An isoleucine just after a proline offers a small patch of hydrocarbon on a helix otherwise rich in polar side chains. It belongs to the target, a SurA N-terminal domain-containing protein from unclassified Pelagibacteraceae, and the binder facing it is a 93-residue helical minibinder. Every structure and binding effect described here is computed, not measured.

Target: MKIIKIIFSFILISITQVSTQEFRPLVTINNRIITNYDLLLEIKTLEFLNDVKINDKQQPIILQQMINEKIKEIELKNYKLSVSDALIVKKLNLSLQKKNKLITKDIKDNIKNKIILQDKWNKLINLKYSQQLYVNTDEINQMIKSKNLKEKDREKIISIEKNKKLNIYSKTFFNQIKVKYLIKYL

Starting binder: MSLSDLGFFDRFSLILLRDAFEDEDDPEVKAEDAQDLYDALQEIAEESDDEFQKELARELMQQIDKVIKSGDFKSEEAKQIVRFAFLLISLFL

Folding the sequences together gives this model.
Amino acid sequence: MKIIKIIFSFILISITQVSTQEFRPLVTINNRIITNYDLLLEIKTLEFLNDVKINDKQQPIILQQMINEKIKEIELKNYKLSVSDALIVKKLNLSLQKKNKLITKDIKDNIKNKIILQDKWNKLINLKYSQQLYVNTDEINQMIKSKNLKEKDREKIISIEKNKKLNIYSKTFFNQIKVKYLIKYL
Amino acid sequence: MSLSDLGFFDRFSLILLRDAFEDEDDPEVKAEDAQDLYDALQEIAEESDDEFQKELARELMQQIDKVIKSGDFKSEEAKQIVRFAFLLISLFL
């Protein structure tokens, strides 16, 4: 009888904790839902990655980024793109570097999903805009001269310019496709 | 450094830049790097289509400016300001 009362007390504590959590759909994207639980996980993930505390005033920008990521996720299902396991491990280890606290499984899985999403999206943009992403020699020579840069940094400069173009065409393509999605704030 | 230059850095590369900022001991280098954050936030404040994002960027610019002028990058308050500036830039990219 004493052991049964102890077990019952633990069950009541667990039930109380579950019953105090309120499920709230926040946004729909076509037939997909972003919930308050999804937002909470995203906030905890960003707090872990950036060693920052996120307040209520800052949450709307995080929700908008979650919407954008969901749209990209849905669009990417139309393509057969893969991510190397070595890249996932490398970027995950970089994200965990210098962290003083243990990572939970749900945060770790969310980080992996973000790495996968970003790599697949960049591959998609490279596929669609490969000719526009090209950085020619004359362009680099002009930049080195006009900005008084060092020739020894040429490969770094080429990489920077290619990534600037990648970001431009990423935004261009995202703005083209986002009109296909019905976004409802609830 | 302009927001176009930060386009080189994906979201995870910005974490490395933040870590490099915090590891920097030279106060002149930290002030220069903090000015680069200020300039990137200014581009968000000028170029964003979202009035909330613009207002948040302007608030962070004021906070970064106070940190630069004080020279105190080691207090927890100063660290949080810089960390959130890197986060906002990463979300905008």

That isoleucine is the target's I61. Each step mutates the binder and is compared with the best design so far.

Q: Is the I15→N, D23→Q variant likely to gain or lose affinity for the target?

A: It is predicted to lose a great deal, and the starting design stays. On binder helix 2, I15 rests against target L49, whereas N15 only grazes L49 and N50. Q23 reduces a salt bridge with target K98 to a hydrogen bond. The lost hydrophobic contact, the lost charge pairing or both could be responsible.

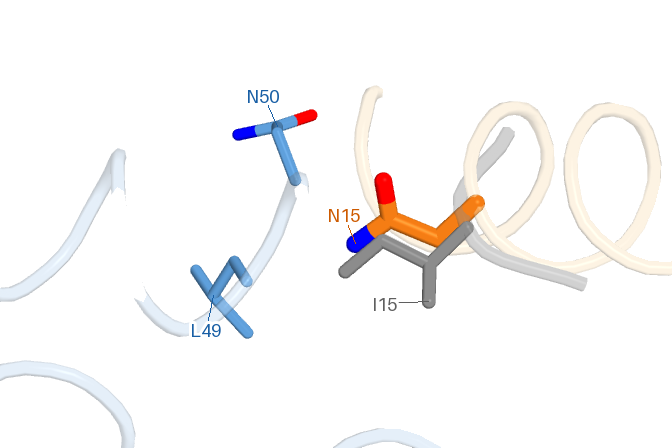
I15→N beside target L49 and N50, with the old side chain gray, the new one orange and target residues blue. Here and below, any dashes link polar atoms that lie close in one sampled model; the text goes by what most predictions agree on, which may be fewer bonds.

Q: What is the verdict on F52→P with L91→F?

A: Beneficial, by prediction, and both mutations are carried forward. On binder helix 5, L91 touches target I61 and Q65, and the broader phenylalanine also reaches L46 and I62. On helix 4, P52 gives up most of the contact F52 has with target P60 and I61. Better filling of the hydrophobic patch by F91 is the likelier explanation, though neither mutation is tested alone.

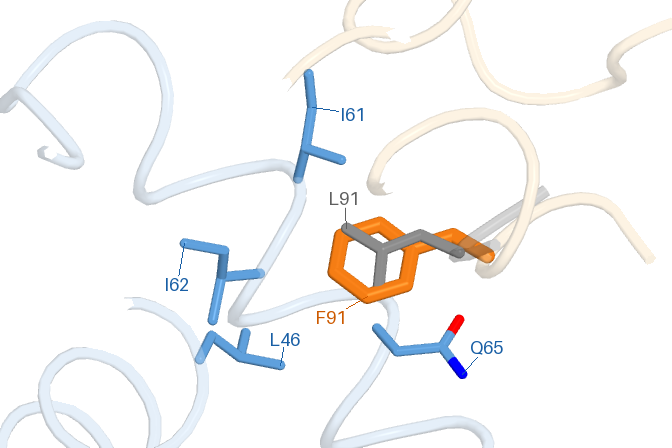
L91→F with target L46, I61, I62 and Q65.

Q: Can D10→A with R11→Q be regarded as beneficial for engaging the target?

A: No, the pair is predicted to be detrimental and is dropped. D10, in a binder loop, forms a salt bridge with target K91 and touches Q118, while alanine holds neither. Q11, on helix 2, loses the arginine's salt bridge with target E69, although it also removes a positive charge near K114.

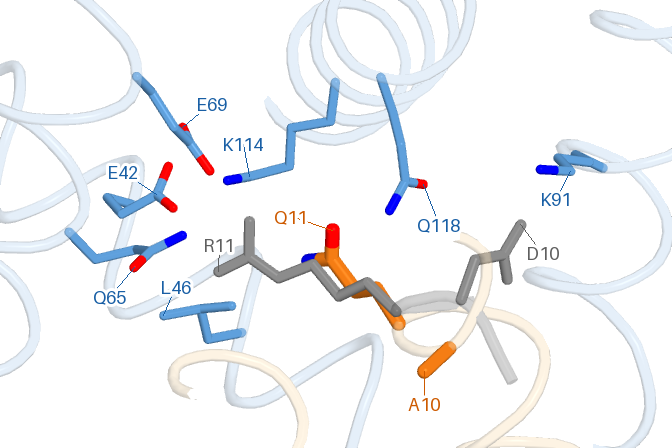
D10→A and R11→Q with target E69, K91, K114 and Q118.

Q: Could you check whether G7→H with F8→L gives the target a stronger partner?

A: The prediction is an equivalent partner, so neither is kept. On binder helix 1, H7 gains a backbone hydrogen bond to target N163 and contact with K164, where glycine has only glancing contacts. L8 keeps the phenylalanine's contact with target I160 but trades N163 for K156 and S159. The contacts move without evident profit.

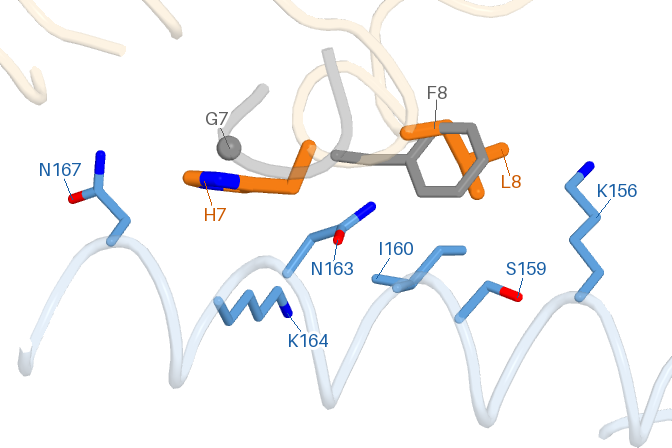
G7→H and F8→L with target K156, S159, I160, N163 and K164.

Q: Is L88→I with F91→W likely to make the binder stickier?

A: No, it is predicted to be much less sticky, and both are discarded. W91 retains target I61, I62 and Q65 and adds a backbone hydrogen bond to Q65, but loses L46. The larger ring may fit this patch poorly. I88 loses a faint contact with target I61, and its branching close to the backbone may also suit helix 5 less well.

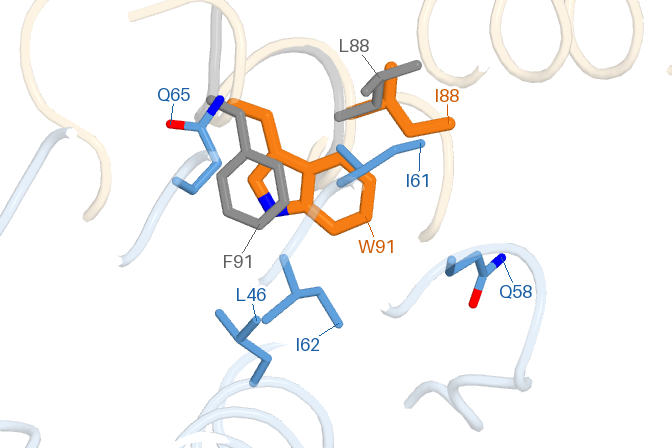
L88→I and F91→W with target L46, I61, I62 and Q65.

Q: Should R11→T with F12→Y gain or lose affinity?

A: Neither; predicted affinity holds, and the best design so far stands. T11 exchanges the salt bridge with target E69 for a hydrogen bond to Q118. On helix 2, F12 lies against target I111, K114 and I115, whereas Y12 settles against K91. The R11 salt bridge seems replaceable, which casts suspicion on D10→A in the earlier loss.

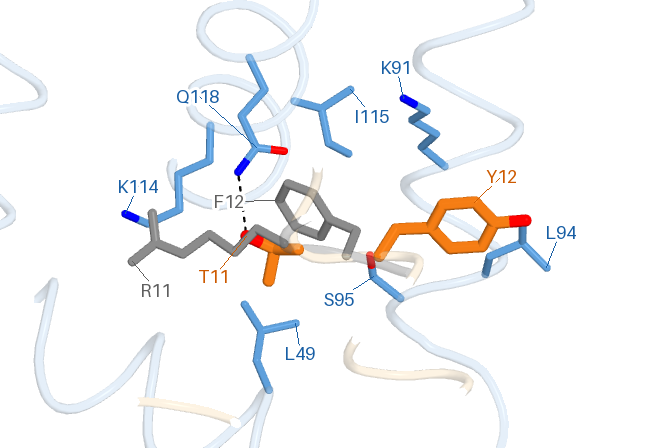
R11→T and F12→Y with target K91, K114, I115 and Q118.

Q: What is the verdict on D10→E with E59→R?

A: Strongly detrimental in the prediction, and neither is kept. The variant cannot be placed reliably on the target, so its contacts are unknown. Beforehand, D10 pairs with target K91, and E59 on helix 4 pairs with target K57. Reversing the charge at 59 could cause repulsion, and lengthening the acid at 10 could misalign it, but both explanations are tentative.

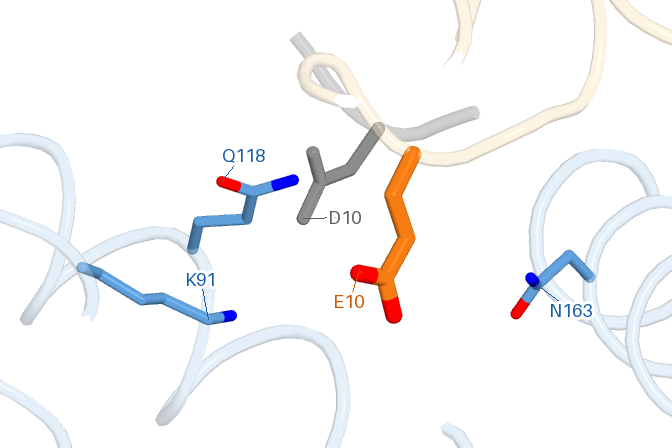
D10→E with target K91, Q118 and N163.

Q: Can S4→Y with P52→V be counted as beneficial?

A: No, the pair is predicted to be inconsequential and is left behind. On helix 1, Y4 turns serine's slight contact with target K164 into a fuller one. V52, like proline, only skims the surface around target I61. Neither position seems to contribute much here.

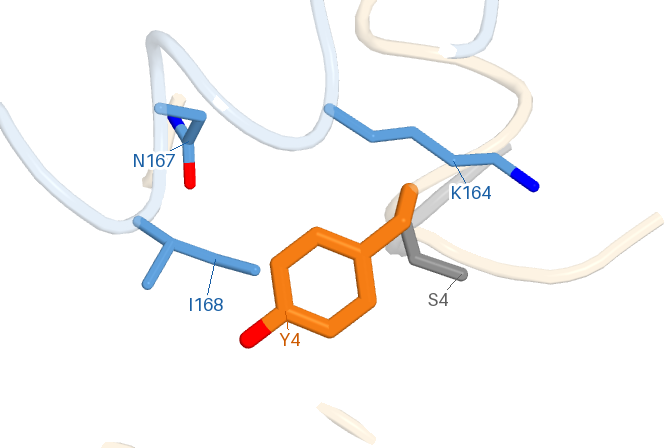
S4→Y with target K164, N167 and I168.

Q: Does F12→I with D50→S give the target a stronger partner?

A: No, a weaker one is predicted, and the pair is dropped. I12 has no lasting contact where phenylalanine covers target I111, K114 and I115, and S50 loses a loop's light touch on target Q64. The binder shifts, with D10 leaving target K91 for K164. The aromatic ring at 12 may help hold the binder in position.

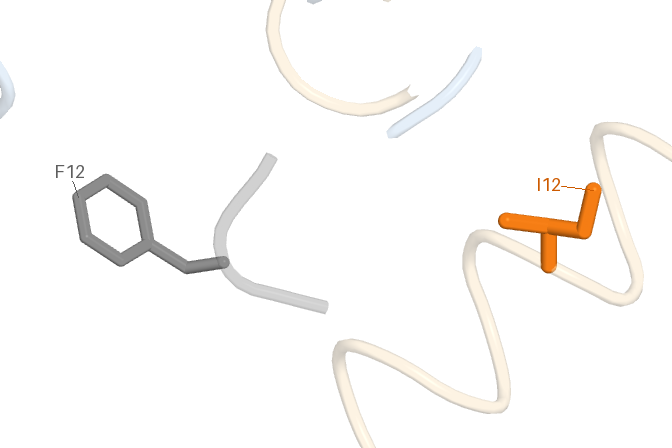
F12→I with the earlier binder overlaid on the variant's pose and no target residue near enough to draw.

Q: Is F8→Y with Q53→E likely to make the binder stickier?

A: Predicted stickiness is unchanged, so neither is adopted. Y8 keeps target N163 but loses I160. On helix 4, E53 brushes target I61 just as glutamine does. As with leucine earlier, position 8 appears to accept another bulky side chain.

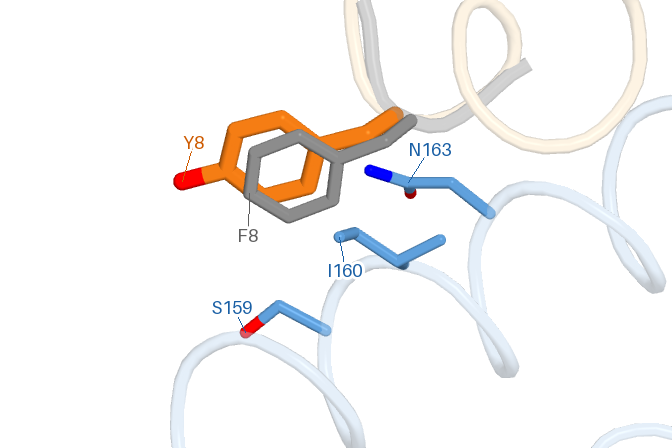
F8→Y with target S159, I160 and N163.

Q: Is the R11→N, F92→D variant likely to gain or lose affinity?

A: Likely neither, according to the prediction, and it is set aside. N11 gives up the salt bridge with target E69 and finds no stable replacement. At the end of helix 5, D92 loses the backbone hydrogen bond that F92 makes with target K171 and stays only loosely in touch. Both interactions look dispensable.

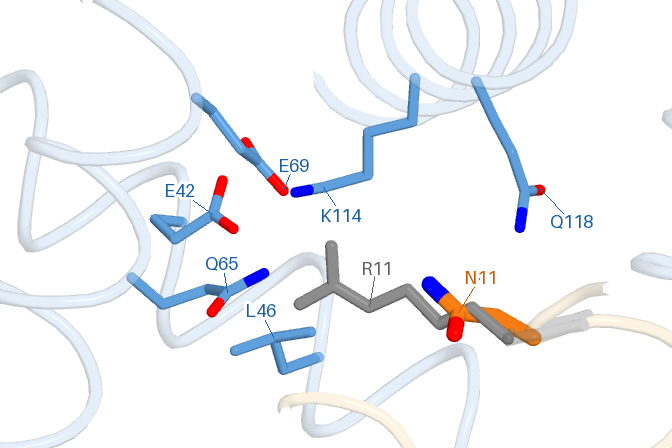
R11→N with target E69, K114 and Q118.

Q: What is the verdict on R83→P with L93→I?

A: Detrimental, as modelled, and both are rejected. R83 hydrogen-bonds to the backbone of target D51 and lies along D51 and V52, while proline keeps only V52. Proline may also distort helix 5. The terminal residue 93 just brushes target N167 either way, making R83→P the likelier cause.

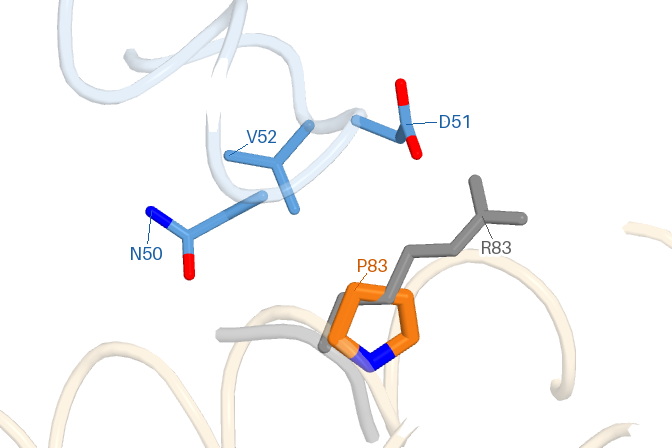
R83→P with target N50, D51 and V52.

Q: Can F12→M with F91→Y be regarded as beneficial?

A: No, the pair is predicted to be detrimental and is not kept. M12 holds target I115 but lets go of I111 and K114. Y91 keeps target I61, I62 and Q65 but, like tryptophan, loses L46, perhaps because its hydroxyl suits that nonpolar spot poorly. Either mutation could account for the decline.

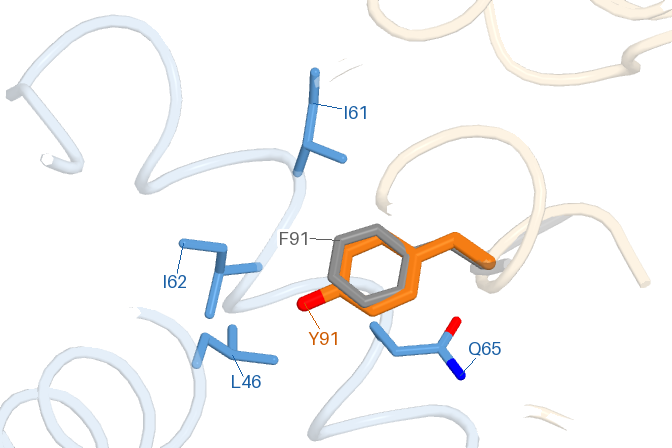
F91→Y with target L46, I61, I62 and Q65.

Q: Could you check whether F12→Q with P52→S makes a stronger partner?

A: It makes a far weaker one in the prediction, and is discarded. Q12 abandons target I111, K114 and I115 for L94, while S52 grazes target I61 much as proline does. Position 52 has already accepted valine, so replacing the hydrophobic ring at 12 with a polar amide is the more plausible cause.

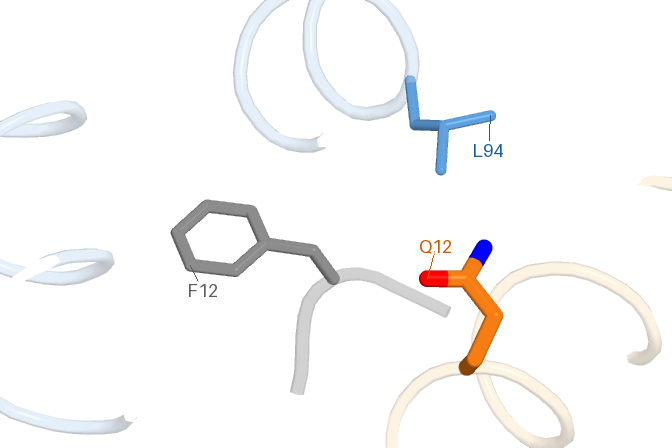
F12→Q near target L94, with the earlier binder overlaid on the variant's pose.

Q: Is D19→R with L56→F likely to make the binder stickier?

A: Yes, it is predicted to be stickier, and both are carried forward. On helix 2, D19 scarcely reaches target K98, whereas R19 hydrogen-bonds to the backbone of target L94, S95 and Q97. Arginine suits the exposed carbonyls at a helix end, which may outweigh repulsion from the target's nearby K99. On helix 4, F56 keeps leucine's contact with target I61 and adds Q58. The credit cannot be divided between them.

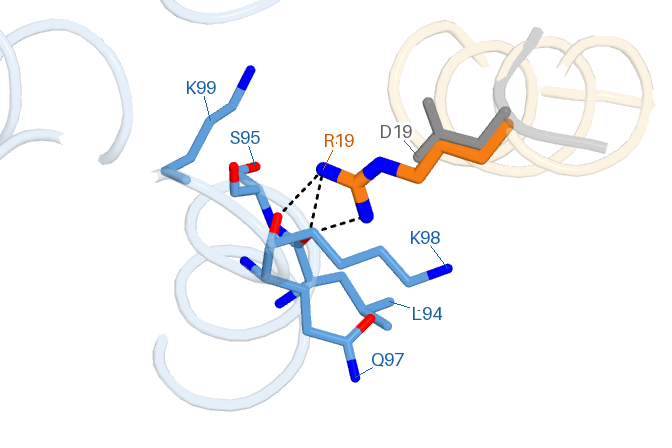
D19→R with target L94, S95, Q97, K98 and K99.

Q: Should G7→N with L93→Q gain or lose affinity?

A: Predicted affinity holds, so the best design so far stays. In that design, G7 makes a backbone hydrogen bond to target N167. N7 loses it, while Q93 gains a hydrogen bond to the same residue, which leucine only brushes. The changes may cancel, or both may matter little.

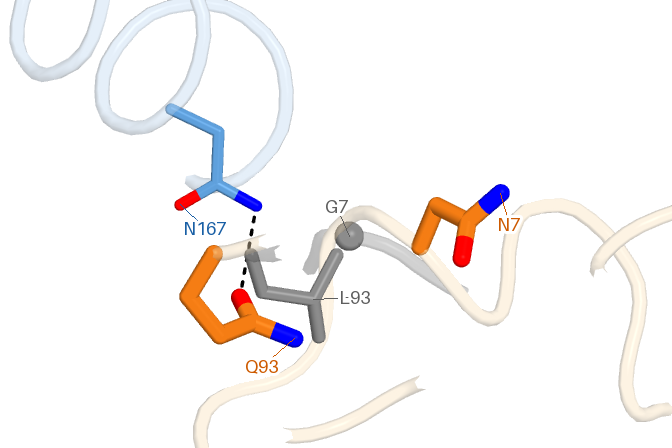
G7→N and L93→Q with target N167.

Q: What is the verdict on Q63→K with L93→Q?

A: Neutral, by prediction, and neither is kept. Position 63 on helix 4 has no persistent target contact as glutamine or lysine. Q93 here only skims target K72 and N167, so its hydrogen bond from the previous step does not look dependable.

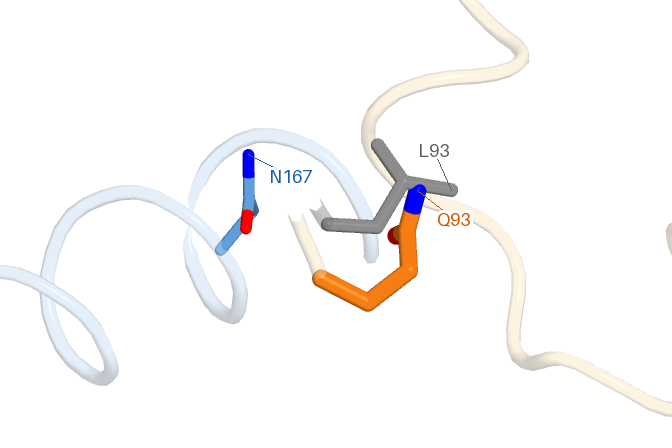
L93→Q with target N167.

The best design overall carries D19→R, F52→P, L56→F and L91→F. It is predicted to bind far better than the starting design, with a confidently modelled interface.

Final binder: MSLSDLGFFDRFSLILLRRAFEDEDDPEVKAEDAQDLYDALQEIAEESDDEPQKEFARELMQQIDKVIKSGDFKSEEAKQIVRFAFLLISFFL

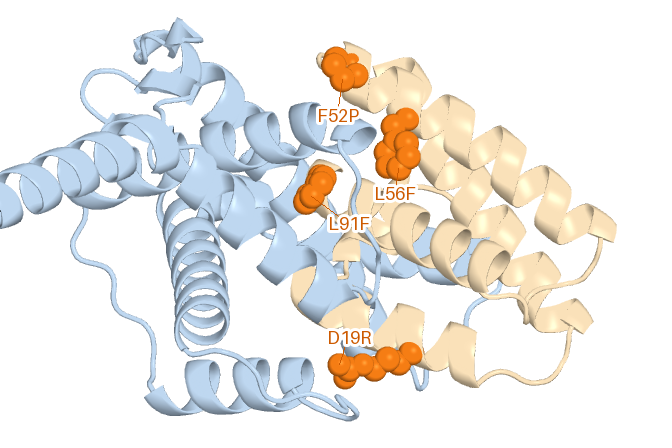
The final complex, with the target pale blue, the binder pale orange and side chains that differ from the start as orange spheres.

The predictions favor a binder that covers the target's hydrophobic patches with well-fitted rings: F91 against L46, I61 and I62, F56 against Q58 and I61, and an aromatic residue at 12, where phenylalanine meets I111 and I115. They also favor keeping the hydrophobic I15. Around these, they favor acids at binder positions 10, 23 and 59, facing target K91, K98 and K57, and arginines at 19 and 83 that reach the target backbone near S95 and at D51.

Because mutations come in pairs, these preferences are inferences. Binder positions 4, 7, 8, 11, 53, 63, 92 and 93 look tolerant. The predictions argue against nonaromatic residues at 12, tyrosine or tryptophan at 91, proline at 83, and disturbing the acids that meet the target's lysines.